# Designing a minibinder for a Lactonifactor DUF3006 protein

The target is a DUF3006 domain-containing protein from Lactonifactor, and the sequence used here may cover just one domain.

Target sequence: MEDKKKWIVDRIEGAFAVCETLQKKMEEIPLDTLDFRPKEGDVLREKEGVLYRDESATEERKKEIRNKFSKLLKK

Starting minibinder, 92 residues: MSLAGLSRRERMRTLRRLVRSIPNYADGRRLVRRLGIDPEEYGIDSLTELREFLIEMVETEDEMEARGERLSRRARRLLRRVVRAILEYAAQ

Computed backbone of the complex, before any changes:
């Protein structure tokens, strides 16, 4: 626990979002504790005990992956 | 496994499903290293990120085949090899 907690949604399995933590470990978050539907690649953050999707960070992360891919193709 | 007879949309759905079924970083790393790619060189060190990297490649291959993207011969060959490697992995 957990200054600046962040989760990256890896996959949805049944009633759980399986998320990667900053420590590179997988945690299961019950979907019924979320007031939104998470998707693979979403960046989740916490404010006052409530998890939310960080839309800006999610889009930024997608751009970073595209940039890495662009570097691969230029070789 | 074969993609023959699938619509473009079905083909992409299948390939995304196969990438998402990769169970751990070691398996994904082994898959991309067969293509000559070292994921750590690009700062990719998690399963989630590696699968997203593969999805980006598969999506680009699909656009290349549909629209004739201006990619080098090397890049086009690499992208087609990615699709083949995913199918081979899934057949194991």
């Amino acid at each position: 626990m957990e200054d600046k907690k962040k989760w990256i949604v890896d996959r949805i399995e049944g009633a759980f979002a399986v998320c990667e933590t900053l420590q590179k470990k997988m945690e299961e978050i019950p979907l019924d504790t979320l007031d939104f539907r998470p998707k693979e690649g979403d960046v989740l953050r916490e404010k006052e005990g409530v998890l939310y999707r960080d839309e800006s960070a999610t889009e930024e992360r997608k751009k970073e992956i595209r940039n890495k891919f662009s570097k691969l193709l230029k070789k | 496994m074969s993609l023959a007879g699938l619509s473009r949309r079905e083909r992409m759905r299948t390939l995304r499903r196969l990438v998402r079924s990769i169970p751990n970083y070691a398996d994904g790393r082994r898959l991309v290293r067969r293509l000559g790619i070292d994921p750590e060189e690009y700062g990719i060190d998690s399963l989630t990120e590696l699968r997203e990297f593969l999805i980006e490649m598969v999506e680009t291959e699909d656009e290349m085949e549909a629209r004739g993207e201006r990619l080098s011969r090397r890049a086009r060959r690499l992208l087609r090899r990615v699709v083949r490697a995913i199918l081979e992995y899934a057949a194991q």

The site has two parts. A helical stretch of the target presents hydrophobic I65, F69, L72 and L73 among basic R61, R66, K68 and K71, with K75 just beyond. Its strands and a loop supply a more polar patch that includes D10, R11, E20, K24 and E40.

All structures and binding effects described here are predicted, not measured. Each mutant is built on, and compared with, the best design so far, called the template.

## 1. R to A at position 51, L to F at position 79

Binder R51 forms a salt bridge with target D10 near the like-charged R11, while binder L79 rests on target F69. Once both swaps are introduced, the predicted interaction weakens. A51 makes no lasting contact, and F79 reaches target L73 as well as F69. Losing the hold on D10 may be the cost, but the swaps cannot be judged separately.

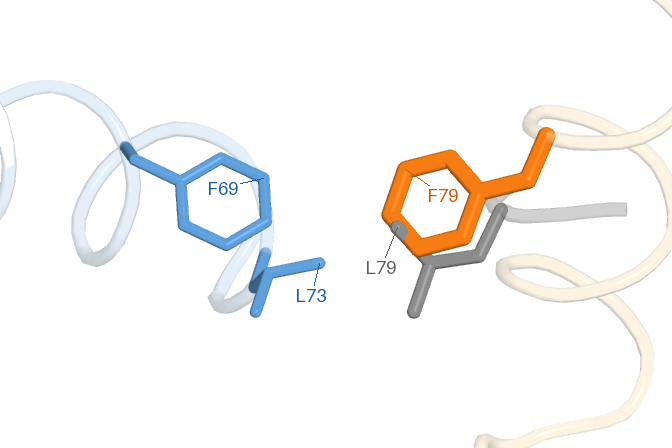
L to F at position 79 with target F69 and L73, showing the old side chain in gray, the new in orange and target residues in blue. Here and below, any dashes link polar atoms that lie close in one sampled model; some don't hold up in repeat predictions, and the text doesn't count them.

## 2. I to V at position 86

Binder I86, in helix 4, has no stable contact with the target. The model reports essentially unaltered binding, and the template stays. V86 makes no contact either, which probably explains the indifference.

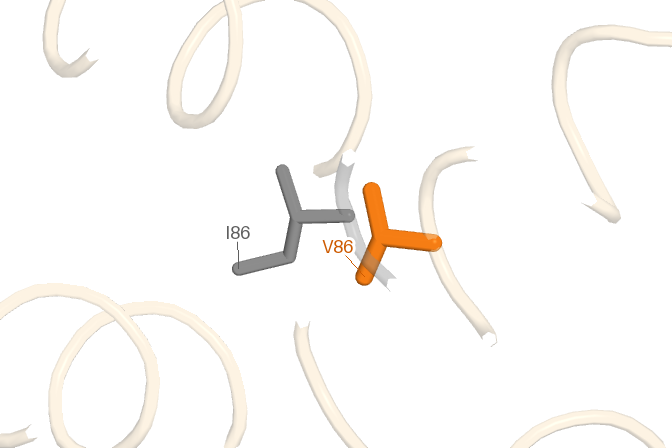
I to V at position 86, with no target residue near enough to draw.

## 3. Y to R at position 42

Binder loop residue Y42 lies against target K68, K71 and L72. This mutant is predicted to underperform the template. R42 retains only L72, and the binder loses salt bridges to target K68 and K75. An aromatic ring likely suits these lysine-rich surroundings better than another positive charge.

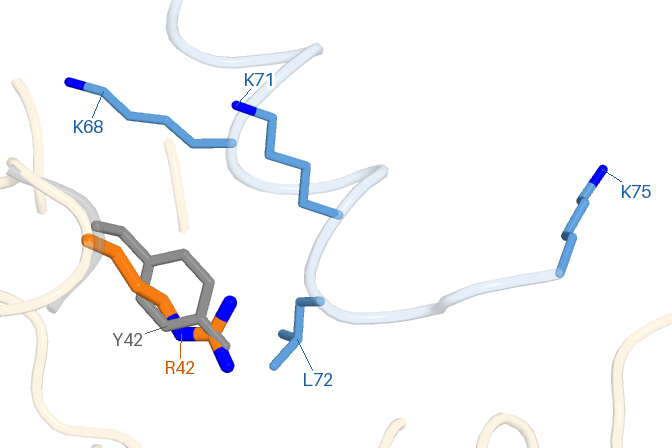
Y to R at position 42, with target K68, K71, L72 and K75.

## 4. R to K at position 20, Y to P at position 42

Binder R20, in helix 1, pairs with target E40, and binder Y42 covers target K68, K71 and L72. Together the swaps compromise predicted affinity. K20 preserves the salt bridge, whereas P42 touches only K68. The missing ring is the likelier cause, though neither swap is tested alone.

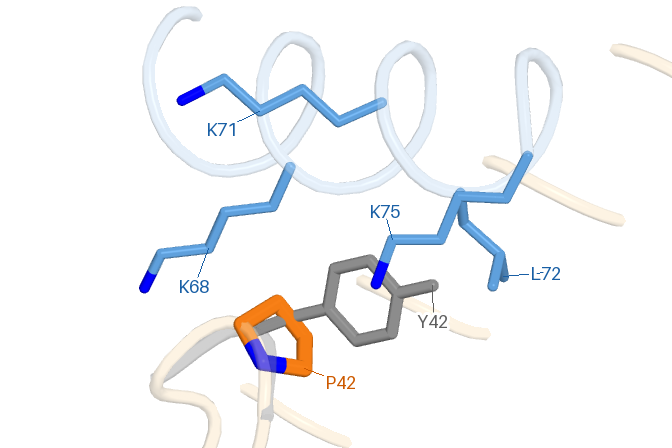
Y to P at position 42, with target K68, K71, L72 and K75.

## 5. E to K at position 52

Binder E52, in helix 3, forms a salt bridge with target R61 and leans on I65. With this swap, affinity is expected to fall sharply. K52 touches target E40 and I65, but the R61 bridge disappears and binder R20 lets go of E40. Reversing the charge appears to disrupt two ion pairs at once.

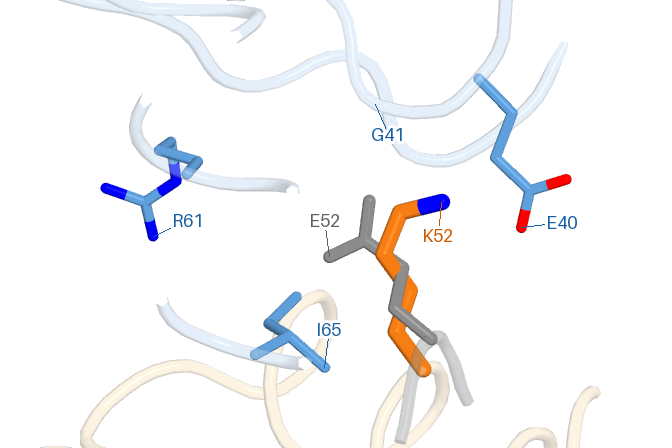
E to K at position 52, with target E40, R61 and I65.

## 6. E to D at position 52

The same binder glutamate, in contact with target R61 and I65, is shortened by one carbon. This pushes modelled binding upward, and the mutant becomes the template. D52 keeps both contacts, while binder T48 gains packing against target E20. The shorter acid may hold the salt bridge with less flexibility to give up.

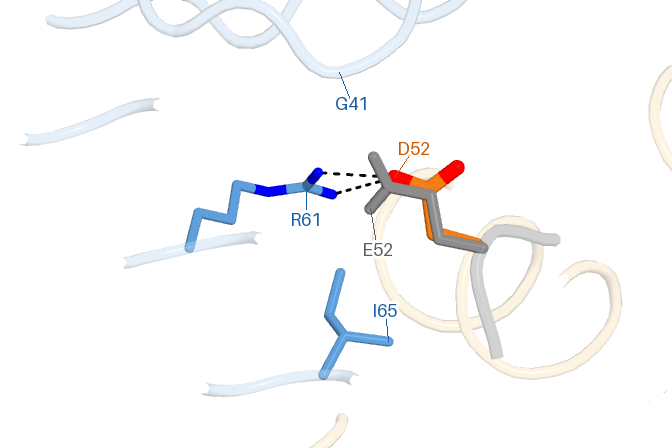
E to D at position 52, with target G41, R61 and I65.

## 7. N to S at position 24, E to L at position 56

Binder N24 sits in a loop without a target partner, and E56, in helix 3, touches target F69. With both swaps in place, the computed interaction strengthens, so both carry forward. S24 remains unengaged, while L56 spans target I65, R66 and F69. A better hydrophobic match probably explains the gain, although a contribution from S24 cannot be excluded.

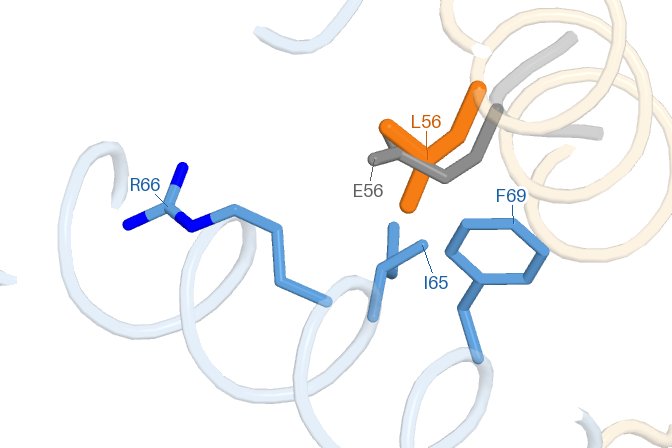
E to L at position 56, with target I65, R66 and F69.

## 8. I to Q at position 37

Binder loop residue I37 nestles against target L72. The prediction is impaired binding. Q37 still reaches L72, but a polar amide is presumably a poorer partner for leucine.

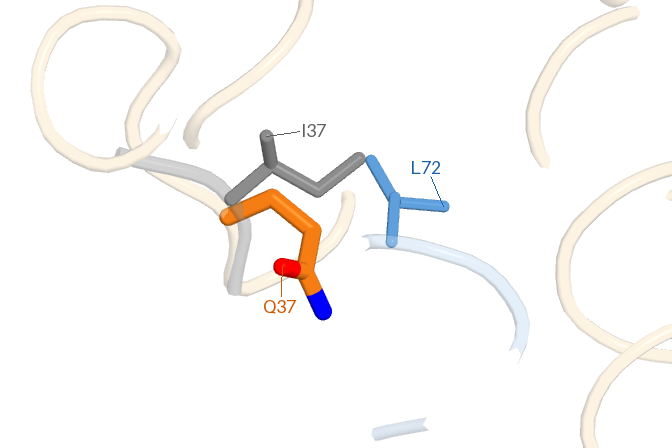
I to Q at position 37, with target L72.

## 9. E to K at position 49, F to L at position 53

In binder helix 3, E49 touches target I65 and pairs with K68, while F53 covers target K68, F69 and L72. The double mutant trails the template in predicted binding. K49 loses the salt bridge and approaches the positive target K24, and L53 keeps only F69. Binder Y42 and G43 also release K68. Repulsion, reduced packing or both could be responsible.

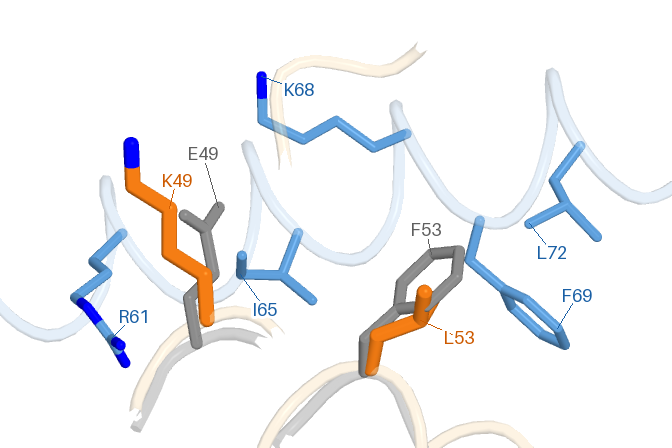
E to K at position 49 and F to L at position 53, with target I65, K68, F69 and L72.

## 10. R to L at position 20

Binder R20 both lies against target E40 and forms a salt bridge with it. The swap severely compromises computed affinity. L20 still touches E40 but cannot complement its charge, suggesting that the ion pair matters more than simple contact.

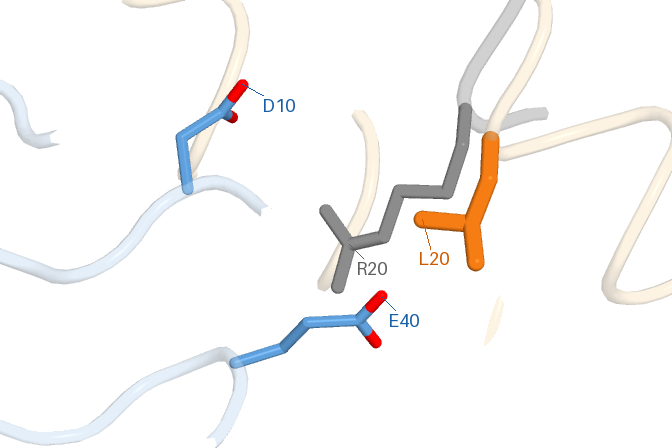
R to L at position 20, with target D10 and E40.

## 11. I to V at position 37, R to G at position 67

Binder I37 contacts target L72, whereas binder R67, in helix 3, has no regular target partner. With these swaps, affinity is expected to decrease. V37 keeps L72 and G67 makes no contact, while binder T48 loses a hydrogen bond to target E20. Valine may pack less fully, and glycine may loosen the helix.

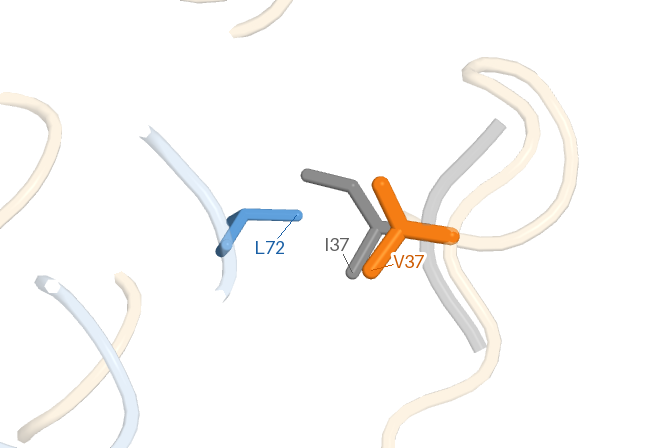
I to V at position 37, with target L72.

## 12. E to P at position 41

Binder loop residue E41 forms a salt bridge with target K75. The swap drives predicted binding steeply downward. P41 has no lasting target contact. Besides removing the charge, proline may constrain a loop whose next several residues also meet the target.

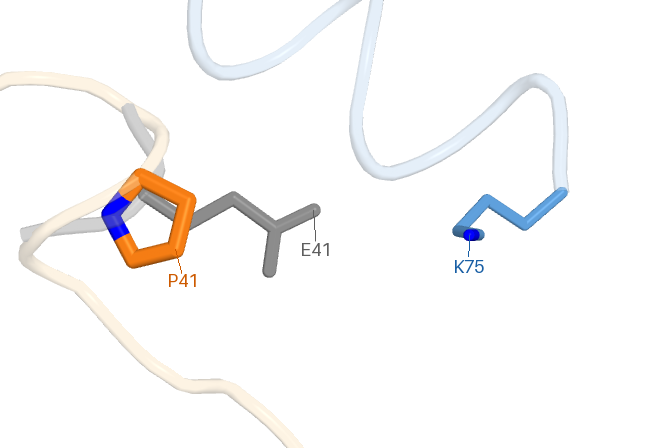
E to P at position 41, with target K75.

## 13. I to V at position 37

Binder I37, beside target L72, now changes to valine alone. Once this swap is made, the modelled interaction weakens. V37 still meets L72, but some other contacts lapse, including binder Y42 with target K68. Isoleucine's extra carbon may help seat the loop, and this swap could by itself explain mutant 11.

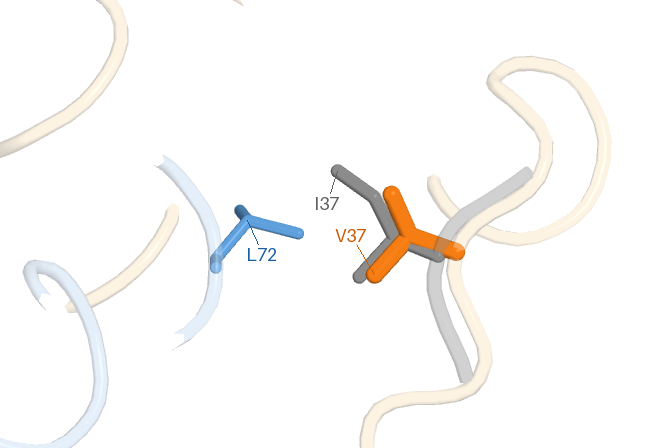
I to V at position 37, alongside target L72.

## 14. R to H at position 51

Binder R51, in helix 3, pairs with target D10 but sits close to target R11. The model indicates improved binding, making this mutant the template. H51 hydrogen-bonds to D10. Elsewhere, binder E63 gains a salt bridge with target R66, while binder E49 loses its bridge with target K68. Mostly neutral histidine plausibly relieves repulsion from R11 while, unlike alanine, still engaging D10.

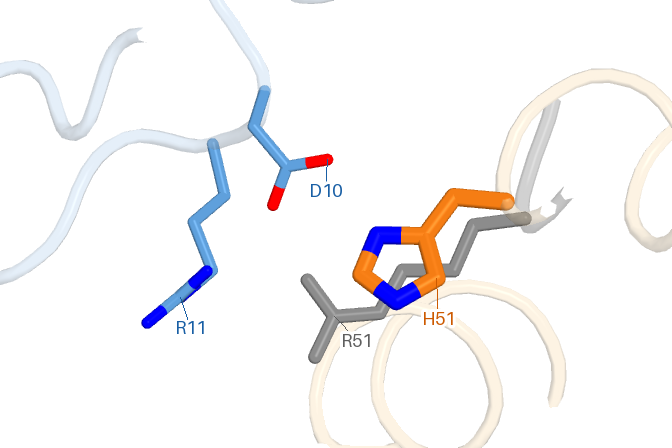
R to H at position 51, with target D10 and R11.

## 15. T to S at position 48

Binder T48, in helix 3, touches target I8 and hydrogen-bonds to D10 and E20. The mutant is predicted to perform much like the template, which is retained. S48 keeps I8 and E20 and trades D10 for hydrogen bonds to target R61. The gains and losses seem to cancel.

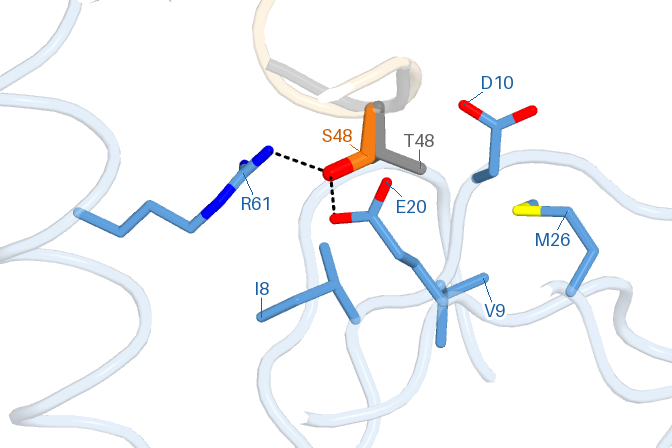
T to S at position 48, with target I8, D10, E20 and R61.

## 16. D to R at position 52

Binder D52 pairs with target R61 and touches I65. The swap greatly reduces predicted affinity. R52 bridges to target E40 instead and lies near the positive target R66, while binder R16 loses its own bridge to E40. Like lysine, arginine here appears to forfeit R61 and disturb the contacts of helix 1.

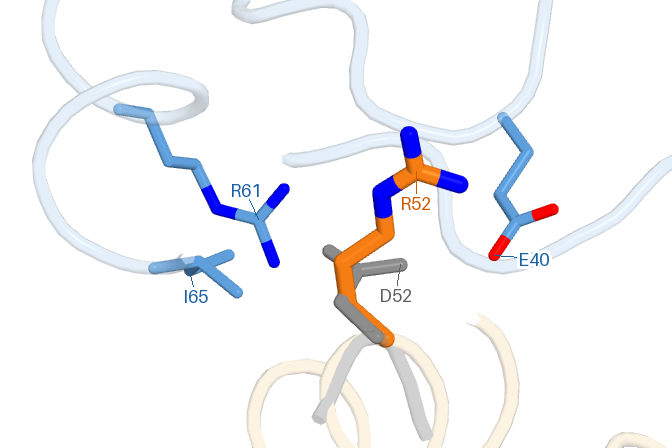
D to R at position 52, with target E40, R61 and I65.

## The resulting design

The best design is mutant 14, predicted to bind far better than the start, with a confidently modelled interface. It carries N to S at position 24, R to H at position 51, E to D at position 52 and E to L at position 56.

Final sequence: MSLAGLSRRERMRTLRRLVRSIPSYADGRRLVRRLGIDPEEYGIDSLTELHDFLILMVETEDEMEARGERLSRRARRLLRRVVRAILEYAAQ

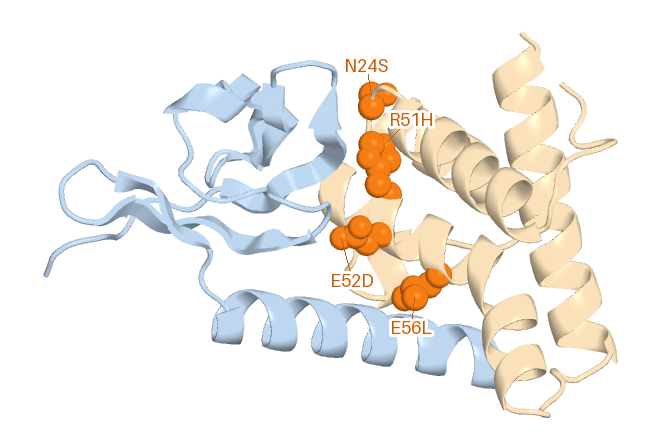
The final complex, with the target pale blue, the binder pale orange and side chains that differ from the start as orange spheres.

## What this target wants

The predictions favor substantial hydrophobic side chains over target I65, F69 and L72, supplied by binder I37, Y42, F53, L56 and M57. The evidence for F53 and L56 comes from paired swaps, and that for M57 from contacts alone.

Around this patch they favor matched charges: binder R20 against target E40, binder E41 against target K75, and an acid at binder position 52, preferably aspartate, against target R61. Facing the target's strands, histidine suits binder position 51, and either threonine or serine serves at 48.

The largest predicted penalties come from a positive charge at binder position 52, leucine at 20 and proline at 41. The predictions also argue against making position 37 smaller or polar, and against replacing the ring at 42 with arginine or, probably, proline.